Minibinder variants against a VRR-NUC domain-containing protein

Target, a VRR-NUC domain-containing protein: MARPKKASEHQEQVTLFKWAEIQKAAHPELALLHAIPNGGHRSKVAGAKMKAEGVKRGVPDICLPVPRGEWHGLYIEMKTRTGTTSEEQRWWLAELQKRGYRVAICRSWSAARDFIVDYLKQEKDYGGNSKAA

Starting minibinder: QNYNIYVVDPNGYYLNEEEEEEEEEEEDDEETELLKLQALELDMMIMSLIDELYYAKKSGNASPEEIAALFERLYKAMEAKEEVKARLAQ

All structures and binding outcomes here are computed predictions, with no experimental backing.

On the starting binder, Met47→Leu with Phe71→Glu appears highly detrimental to predicted binding. Met47 originally lies against target Ala7, Gln11 and Thr15, and Phe71 against target Ile22. The variant cannot be placed reliably. A charge beside that isoleucine is a plausible cause, but neither mutation is tested alone.

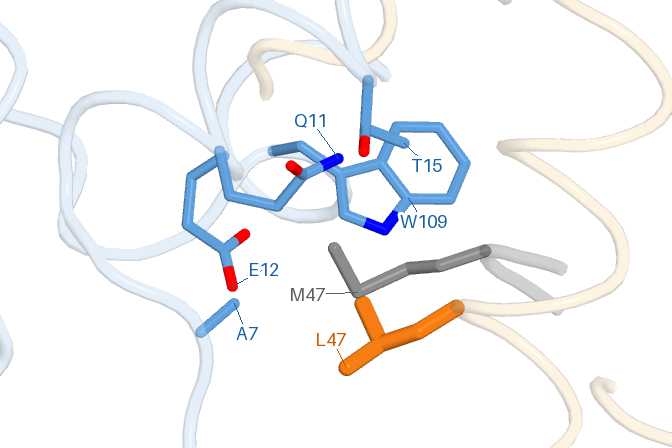
Met47→Leu overlaid on the earlier pose near target Ala7, Gln11 and Thr15, with the old side chain gray, the new one orange and target residues blue. The close-ups each come from a single predicted structure, whose polar contacts are dashed; the discussion ignores those that don't recur across predictions.

Tyr3→Ala, Pro10→Glu and Met78→Tyr together are predicted to be strongly unfavorable for binding. As the binder shifts, position 3 leaves target Gln97, and position 10 trades target Arg107 for a backbone hydrogen bond to target Ser108. Position 78 gives up target Trp109 to hydrogen-bond with target Arg113. The polar gains may not repay the lost packing.

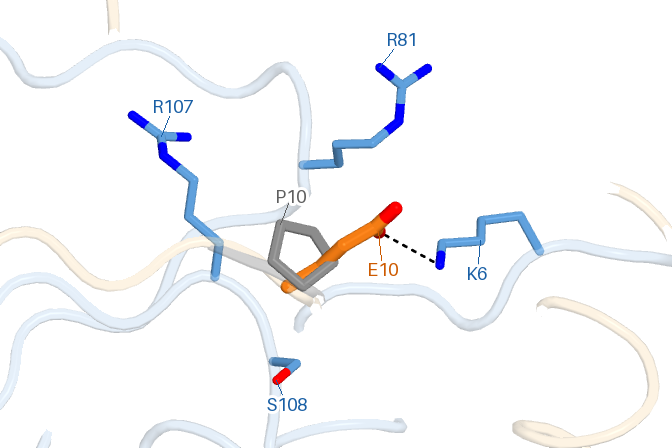
Pro10→Glu beside target Arg81, Arg107 and Ser108.

After Tyr3→Glu and Asn4→Gly, the modelled interface is about as stable as before. Both positions leave target Gln97 as the pose moves, and Gly4 only grazes target residues 105 to 107. The original tyrosine contact therefore seems dispensable. The starting design remains the current lead.

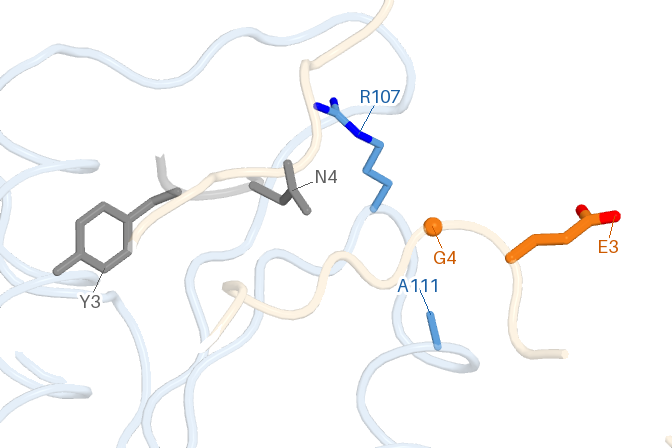
Tyr3→Glu and Asn4→Gly near target Arg107 and Ala111, with the old binder overlaid on the new pose.

Introduce Tyr6→Met, Met47→Lys and Lys81→Phe, and predicted binding improves. Met6 loses the tyrosine's hydrogen bond to target Arg102, but keeps the backbone pairing with target Ile105 and meets target Phe115, a good partner for a flexible nonpolar chain. Lys47 still touches target Thr15 and adds a salt bridge to target Glu12, while Phe81 brushes target Ser110. Any of these could contribute. This variant becomes the current lead.

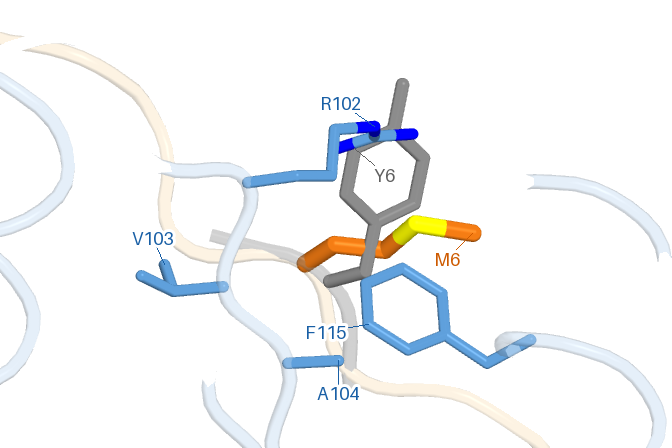
Tyr6→Met beside target Arg102, Ala104 and Phe115.

With Tyr13→Ile and Leu74→Phe, computed binding improves over the current lead. Their own contacts explain little: position 13 has no persistent partner before or after, and position 74 goes from skimming target Ile22 to skimming target Trp19 and Gln23. The benefit may be indirect, since in the shifted pose binder Asp43 hydrogen-bonds to target Trp109 and binder Phe81 settles against target Ser110. Both mutations are kept.

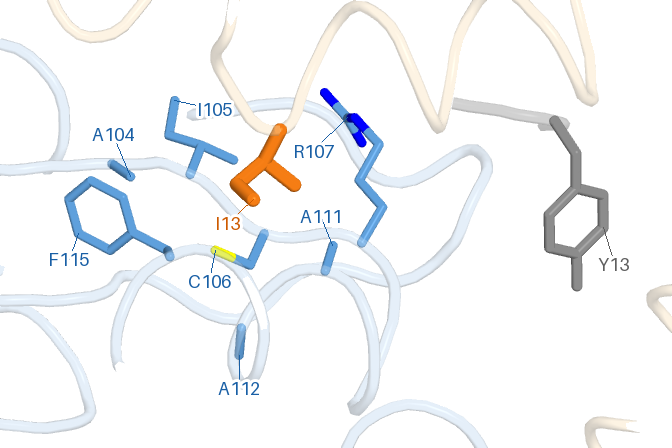
Tyr13→Ile with target Ile105, Arg107 and Phe115, the old binder overlaid on the new pose.

The binder next takes Gln1→Asn, Glu21→Ala and Glu82→Asp, and predicted binding is enhanced. The shorter Asp82 gains a salt bridge to target Arg113, though it remains near the like charge of target Asp114. Asn1 just reaches target Glu87, and position 21 stays out of contact. The pose also adjusts, bringing binder Tyr3 against target Arg90, Trp91 and Ala94, which may matter as much as the bridge. This variant becomes the current lead.

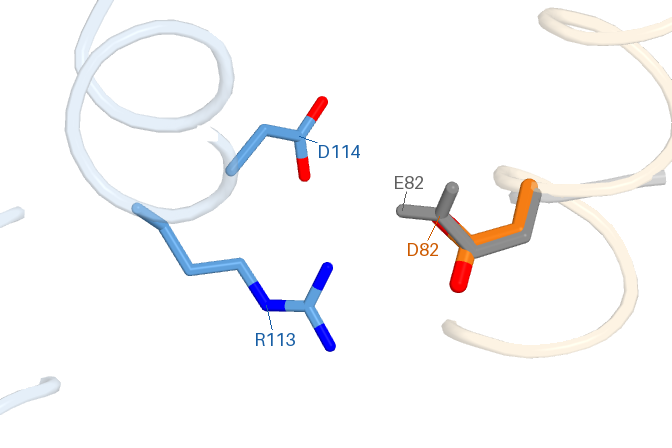
Glu82→Asp beside target Arg113 and Asp114.

Val7→Tyr, Tyr14→Phe and Ile46→Phe appear detrimental to modelled binding. Position 7 moves from target Ile105 and Arg107 to target Arg102 and Phe115. Position 14, now without a hydroxyl, loses its hydrogen bond to target Asp118 and moves from target Phe115 to target Arg90 and Ile105. Phe46 stays on target Trp109. The binder's strands seem to reseat less favorably, and its Tyr3 loses its packing.

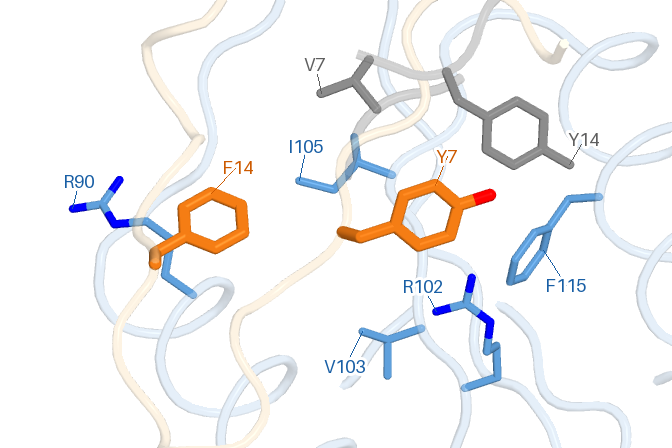
Tyr14→Phe and Val7→Tyr near target Arg90, Arg102, Ile105 and Phe115, with the old binder overlaid on the new pose.

Met6→Tyr, Lys58→His and Asp82→Glu are unfavorable for predicted binding. Tyr6 regains its hydrogen bond to target Arg102, but binder positions 6 and 8 both lose target Phe115. His58 adds contact with target Glu21, and Glu82 keeps the bridge to target Arg113. Covering the phenylalanine may be worth more than the hydrogen bond, consistent with the earlier Tyr6→Met variant.

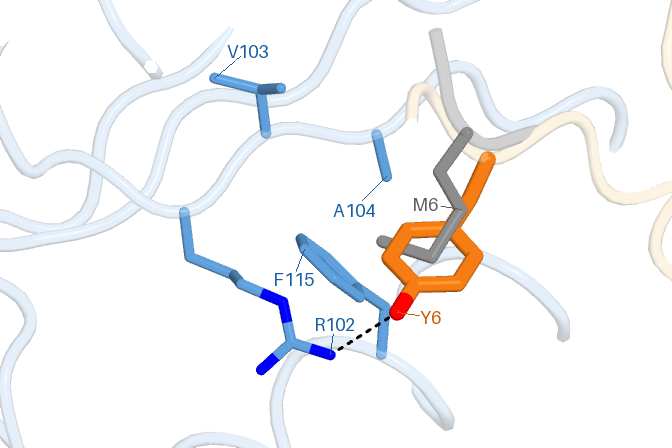
Met6→Tyr beside target Arg102 and Phe115.

After Gly12→Asn, Tyr75→Leu and Phe81→His, the interface is expected to be far less stable. Leucine cannot make the tyrosine's hydrogen bond to target Gln23 and loses that contact altogether. His81 leaves target Ser110, while position 12 swaps a marginal contact with target Asp114 for one with target Arg81. Weaker anchoring of the binder's third helix could explain the decline.

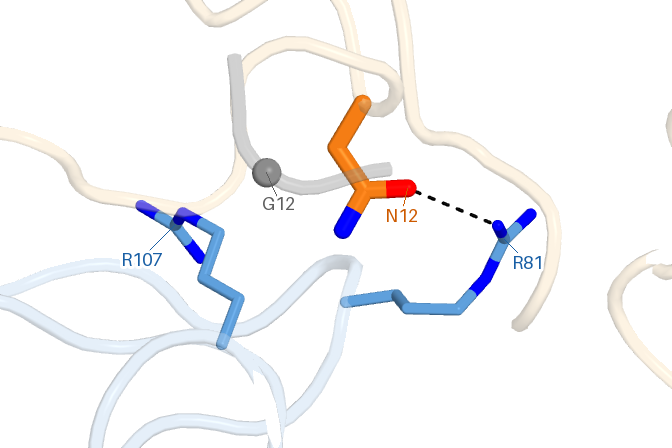
Gly12→Asn near target Arg81 and Arg107, with the old binder overlaid on the new pose.

Introducing Ile5→Arg, Tyr14→Asn and Phe74→His gives a steep decline in computed binding. Arg5 abandons the nonpolar patch of target Leu93, Ala94 and Ile105, and Asn14 no longer reaches target Phe115 or Asp118. Position 74 remains peripheral. The polar replacements probably leave too much hydrophobic surface uncovered.

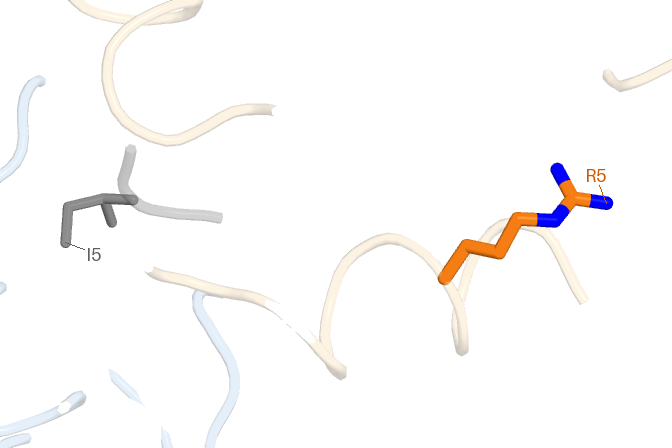
Ile5→Arg with the old binder overlaid on the new pose and no target residue close enough to draw.

With Ile5→Asn, Lys47→Thr and Tyr75→Gln, predicted binding deteriorates sharply against the current lead. Asn5 leaves the same nonpolar patch, neutral Thr47 loses the bridge to target Glu12, and Gln75 fails to hold target Gln23. Binder Met6 and Val8 also lose their backbone hydrogen bonds to target Ile105, suggesting that strand pairing depends on the surrounding side chains.

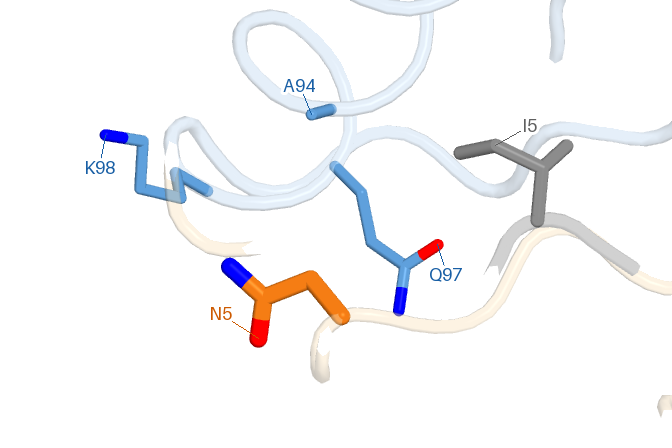
Ile5→Asn near target Ala94, Gln97 and Lys98, with the old binder overlaid on the new pose.

The binder is changed by Leu53→Glu, Tyr75→His and Lys85→Tyr, and a large predicted impairment of binding follows. In the current lead, these positions respectively cover target Ile22, hydrogen-bond to target Gln23 and form a salt bridge with target Asp114. No dependable pose emerges, so the new contacts are unknown. As with Phe71→Glu, an acid replacing a partner of target Ile22 is one suspect.

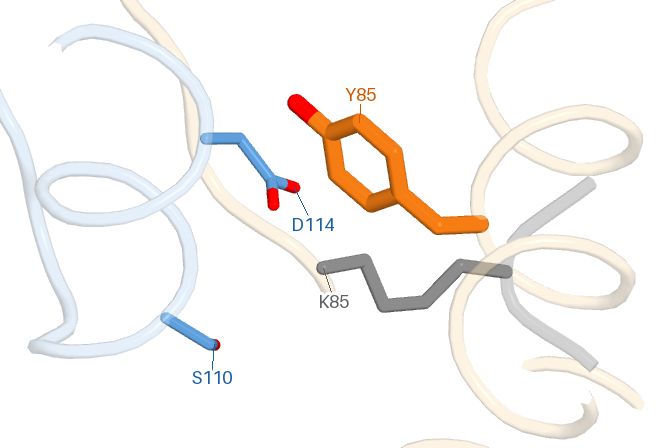
Lys85→Tyr with target Ser110 and Asp114.

Asp43→Asn with Leu53→Ala appears detrimental to computed binding. Asn43 keeps the hydrogen bond to target Trp109 and removes a like charge near target Glu12, which might be expected to help. Ala53 still touches target Ile22. Thinner coverage by alanine, or binder Tyr3 slipping off target Trp91, may be responsible, but the contacts do not settle it.

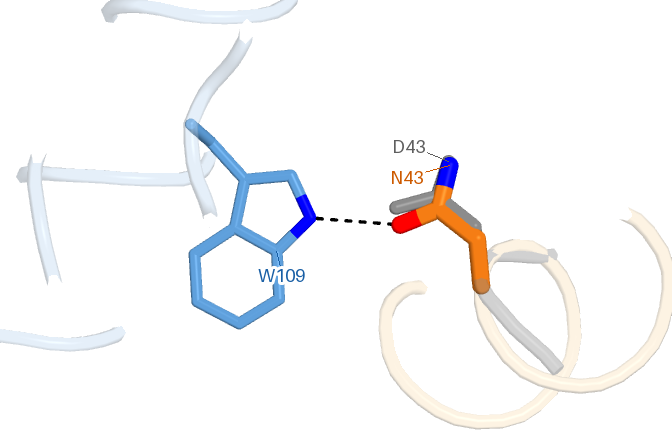
Asp43→Asn beside target Trp109.

Ile46→Phe with Tyr75→Phe is strongly unfavorable for modelled binding. Lacking the hydroxyl, Phe75 loses the hydrogen bond to target Gln23 and scarcely meets it. Phe46 stays against target Trp109, but binder Met78 loses that ring, perhaps through crowding. Either change could carry the cost.

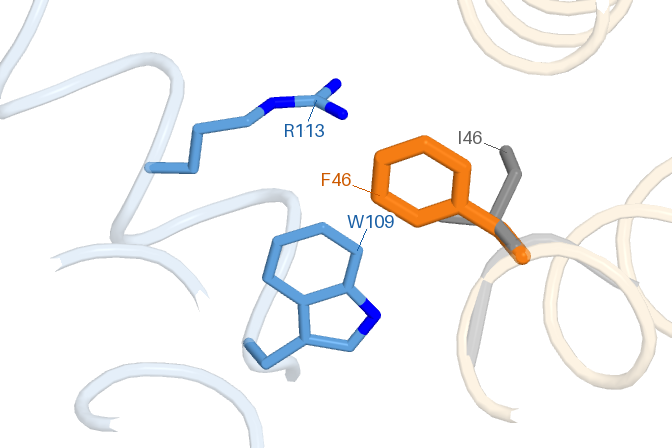
Ile46→Phe with target Trp109 and Arg113.

After Ile5→Ala, Ile50→Ala and Phe81→Trp, the predicted interface is much less stable. In the current lead, Ile50 nestles among target Lys18, Trp19, Ile22 and Trp109, Ile5 covers the patch around target Leu93, and Phe81 rests on target Ser110. The variant has no trustworthy pose. Trimming both isoleucines plausibly hollows out the interface, though the bulkier tryptophan may contribute.

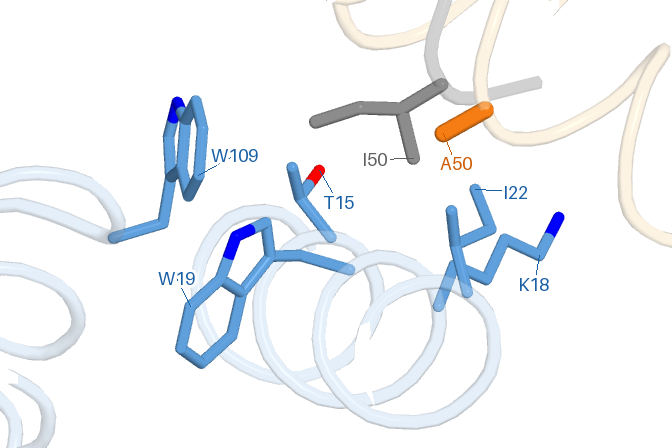
Ile50→Ala among target Thr15, Lys18, Trp19, Ile22 and Trp109.

Introduce Glu17→Lys, Met78→Gln and Phe81→Ile, and expected binding declines. The charge reversal at position 17 removes a salt bridge to target Arg90. Gln78 hydrogen-bonds to target Arg113 but lacks methionine's packing against target Trp109 and Arg113, and Ile81 loses target Ser110. As with Met78→Tyr, a hydrogen bond may be a poor exchange for the tryptophan contact.

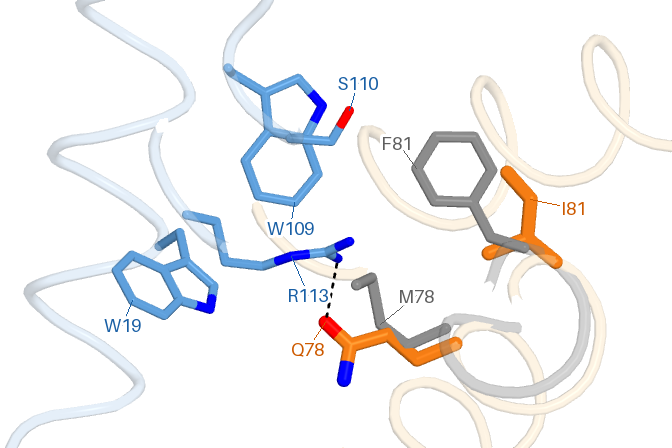
Met78→Gln and Phe81→Ile near target Trp19, Trp109, Ser110 and Arg113.

With Val7→Trp, Pro10→Tyr and Tyr54→Glu, predicted binding falls far below that of the current lead. Position 7 loses target Ile105 and Arg107, and position 10 loses target Arg81 and Arg107, suggesting that large rings fit poorly here. Glu54 gains a salt bridge to target Lys18 but gives up the tyrosine's contact with target Glu21.

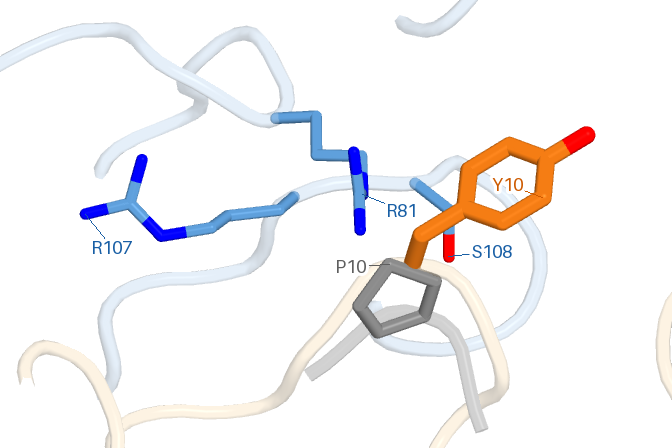
Pro10→Tyr with target Arg81, Arg107 and Ser108.

The binder takes Met6→Asp, Val8→Ile and Ile50→Trp, and computed binding is severely impaired. No reliable placement is found, so only the old contacts offer clues. Asp6 would bring charge toward target Phe115, Ile8 would add bulk against target Cys106 and Ala111, and Trp50 could overfill the space between target Trp19 and Trp109.

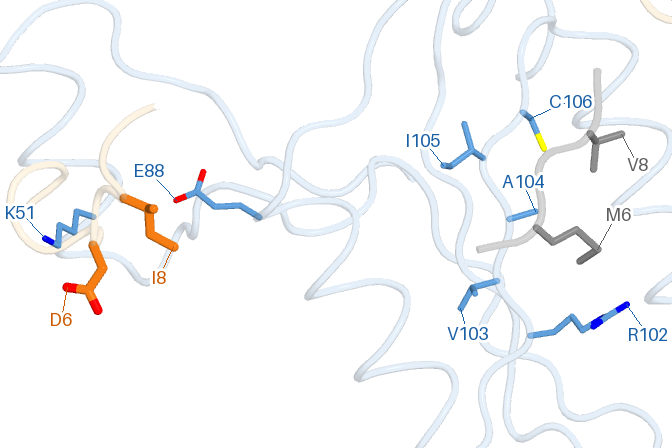
Val8→Ile and Met6→Asp overlaid on the earlier pose near target Arg102, Ala104, Ile105 and Cys106.

The best design overall is the sixth variant, predicted to bind far better than the start, with a confidently modelled interface. It carries Gln1→Asn, Tyr6→Met, Tyr13→Ile, Glu21→Ala, Met47→Lys, Leu74→Phe, Lys81→Phe and Glu82→Asp.

Final minibinder: NNYNIMVVDPNGIYLNEEEEAEEEEEEDDEETELLKLQALELDMMIKSLIDELYYAKKSGNASPEEIAALFERFYKAMEAFDEVKARLAQ

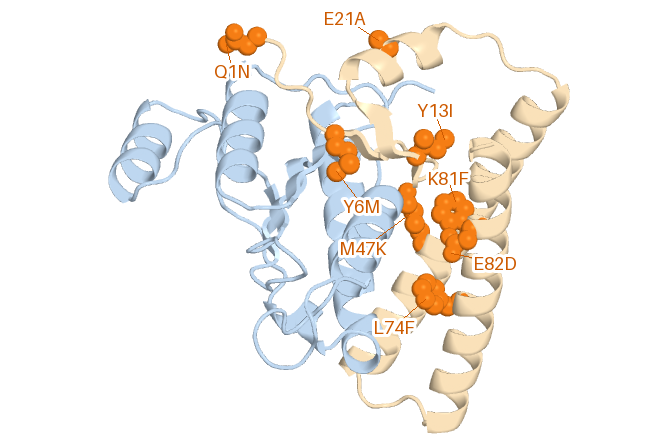
The final complex, with the target pale blue, the binder pale orange and side chains that differ from the start as orange spheres.

Because mutations come in groups, preferences at single positions are inferences. The predictions favor a binder strand whose positions 6 and 8 pair with the backbone of target Ile105 and Arg107, supported by modest nonpolar side chains: Ile5 on the target Leu93 patch, Met6 and Val8 on target Phe115, and Val7 and Pro10 on target Arg107. Nearby, binder Tyr14 offers a hydroxyl to target Asp118, and binder Tyr3 lies against target Arg90 and Trp91.

On the helices, they favor hydrophobic cover of target Trp19, Ile22 and Trp109 by binder Ile46, Ile50, Leu53, Phe71 and Met78, with Tyr75 hydrogen-bonded to target Gln23 and Phe81 on target Ser110. Complementary charges surround this core: binder Glu17, Glu20, Lys47, Asp51, Asp82 and Lys85 meet target Arg90, Arg107, Glu12, Lys18, Arg113 and Asp114, respectively. The predictions disfavor shrinking the binder's nonpolar anchors or making them polar, replacing its Tyr75, and putting large rings at its positions 7, 10, 46 or 50.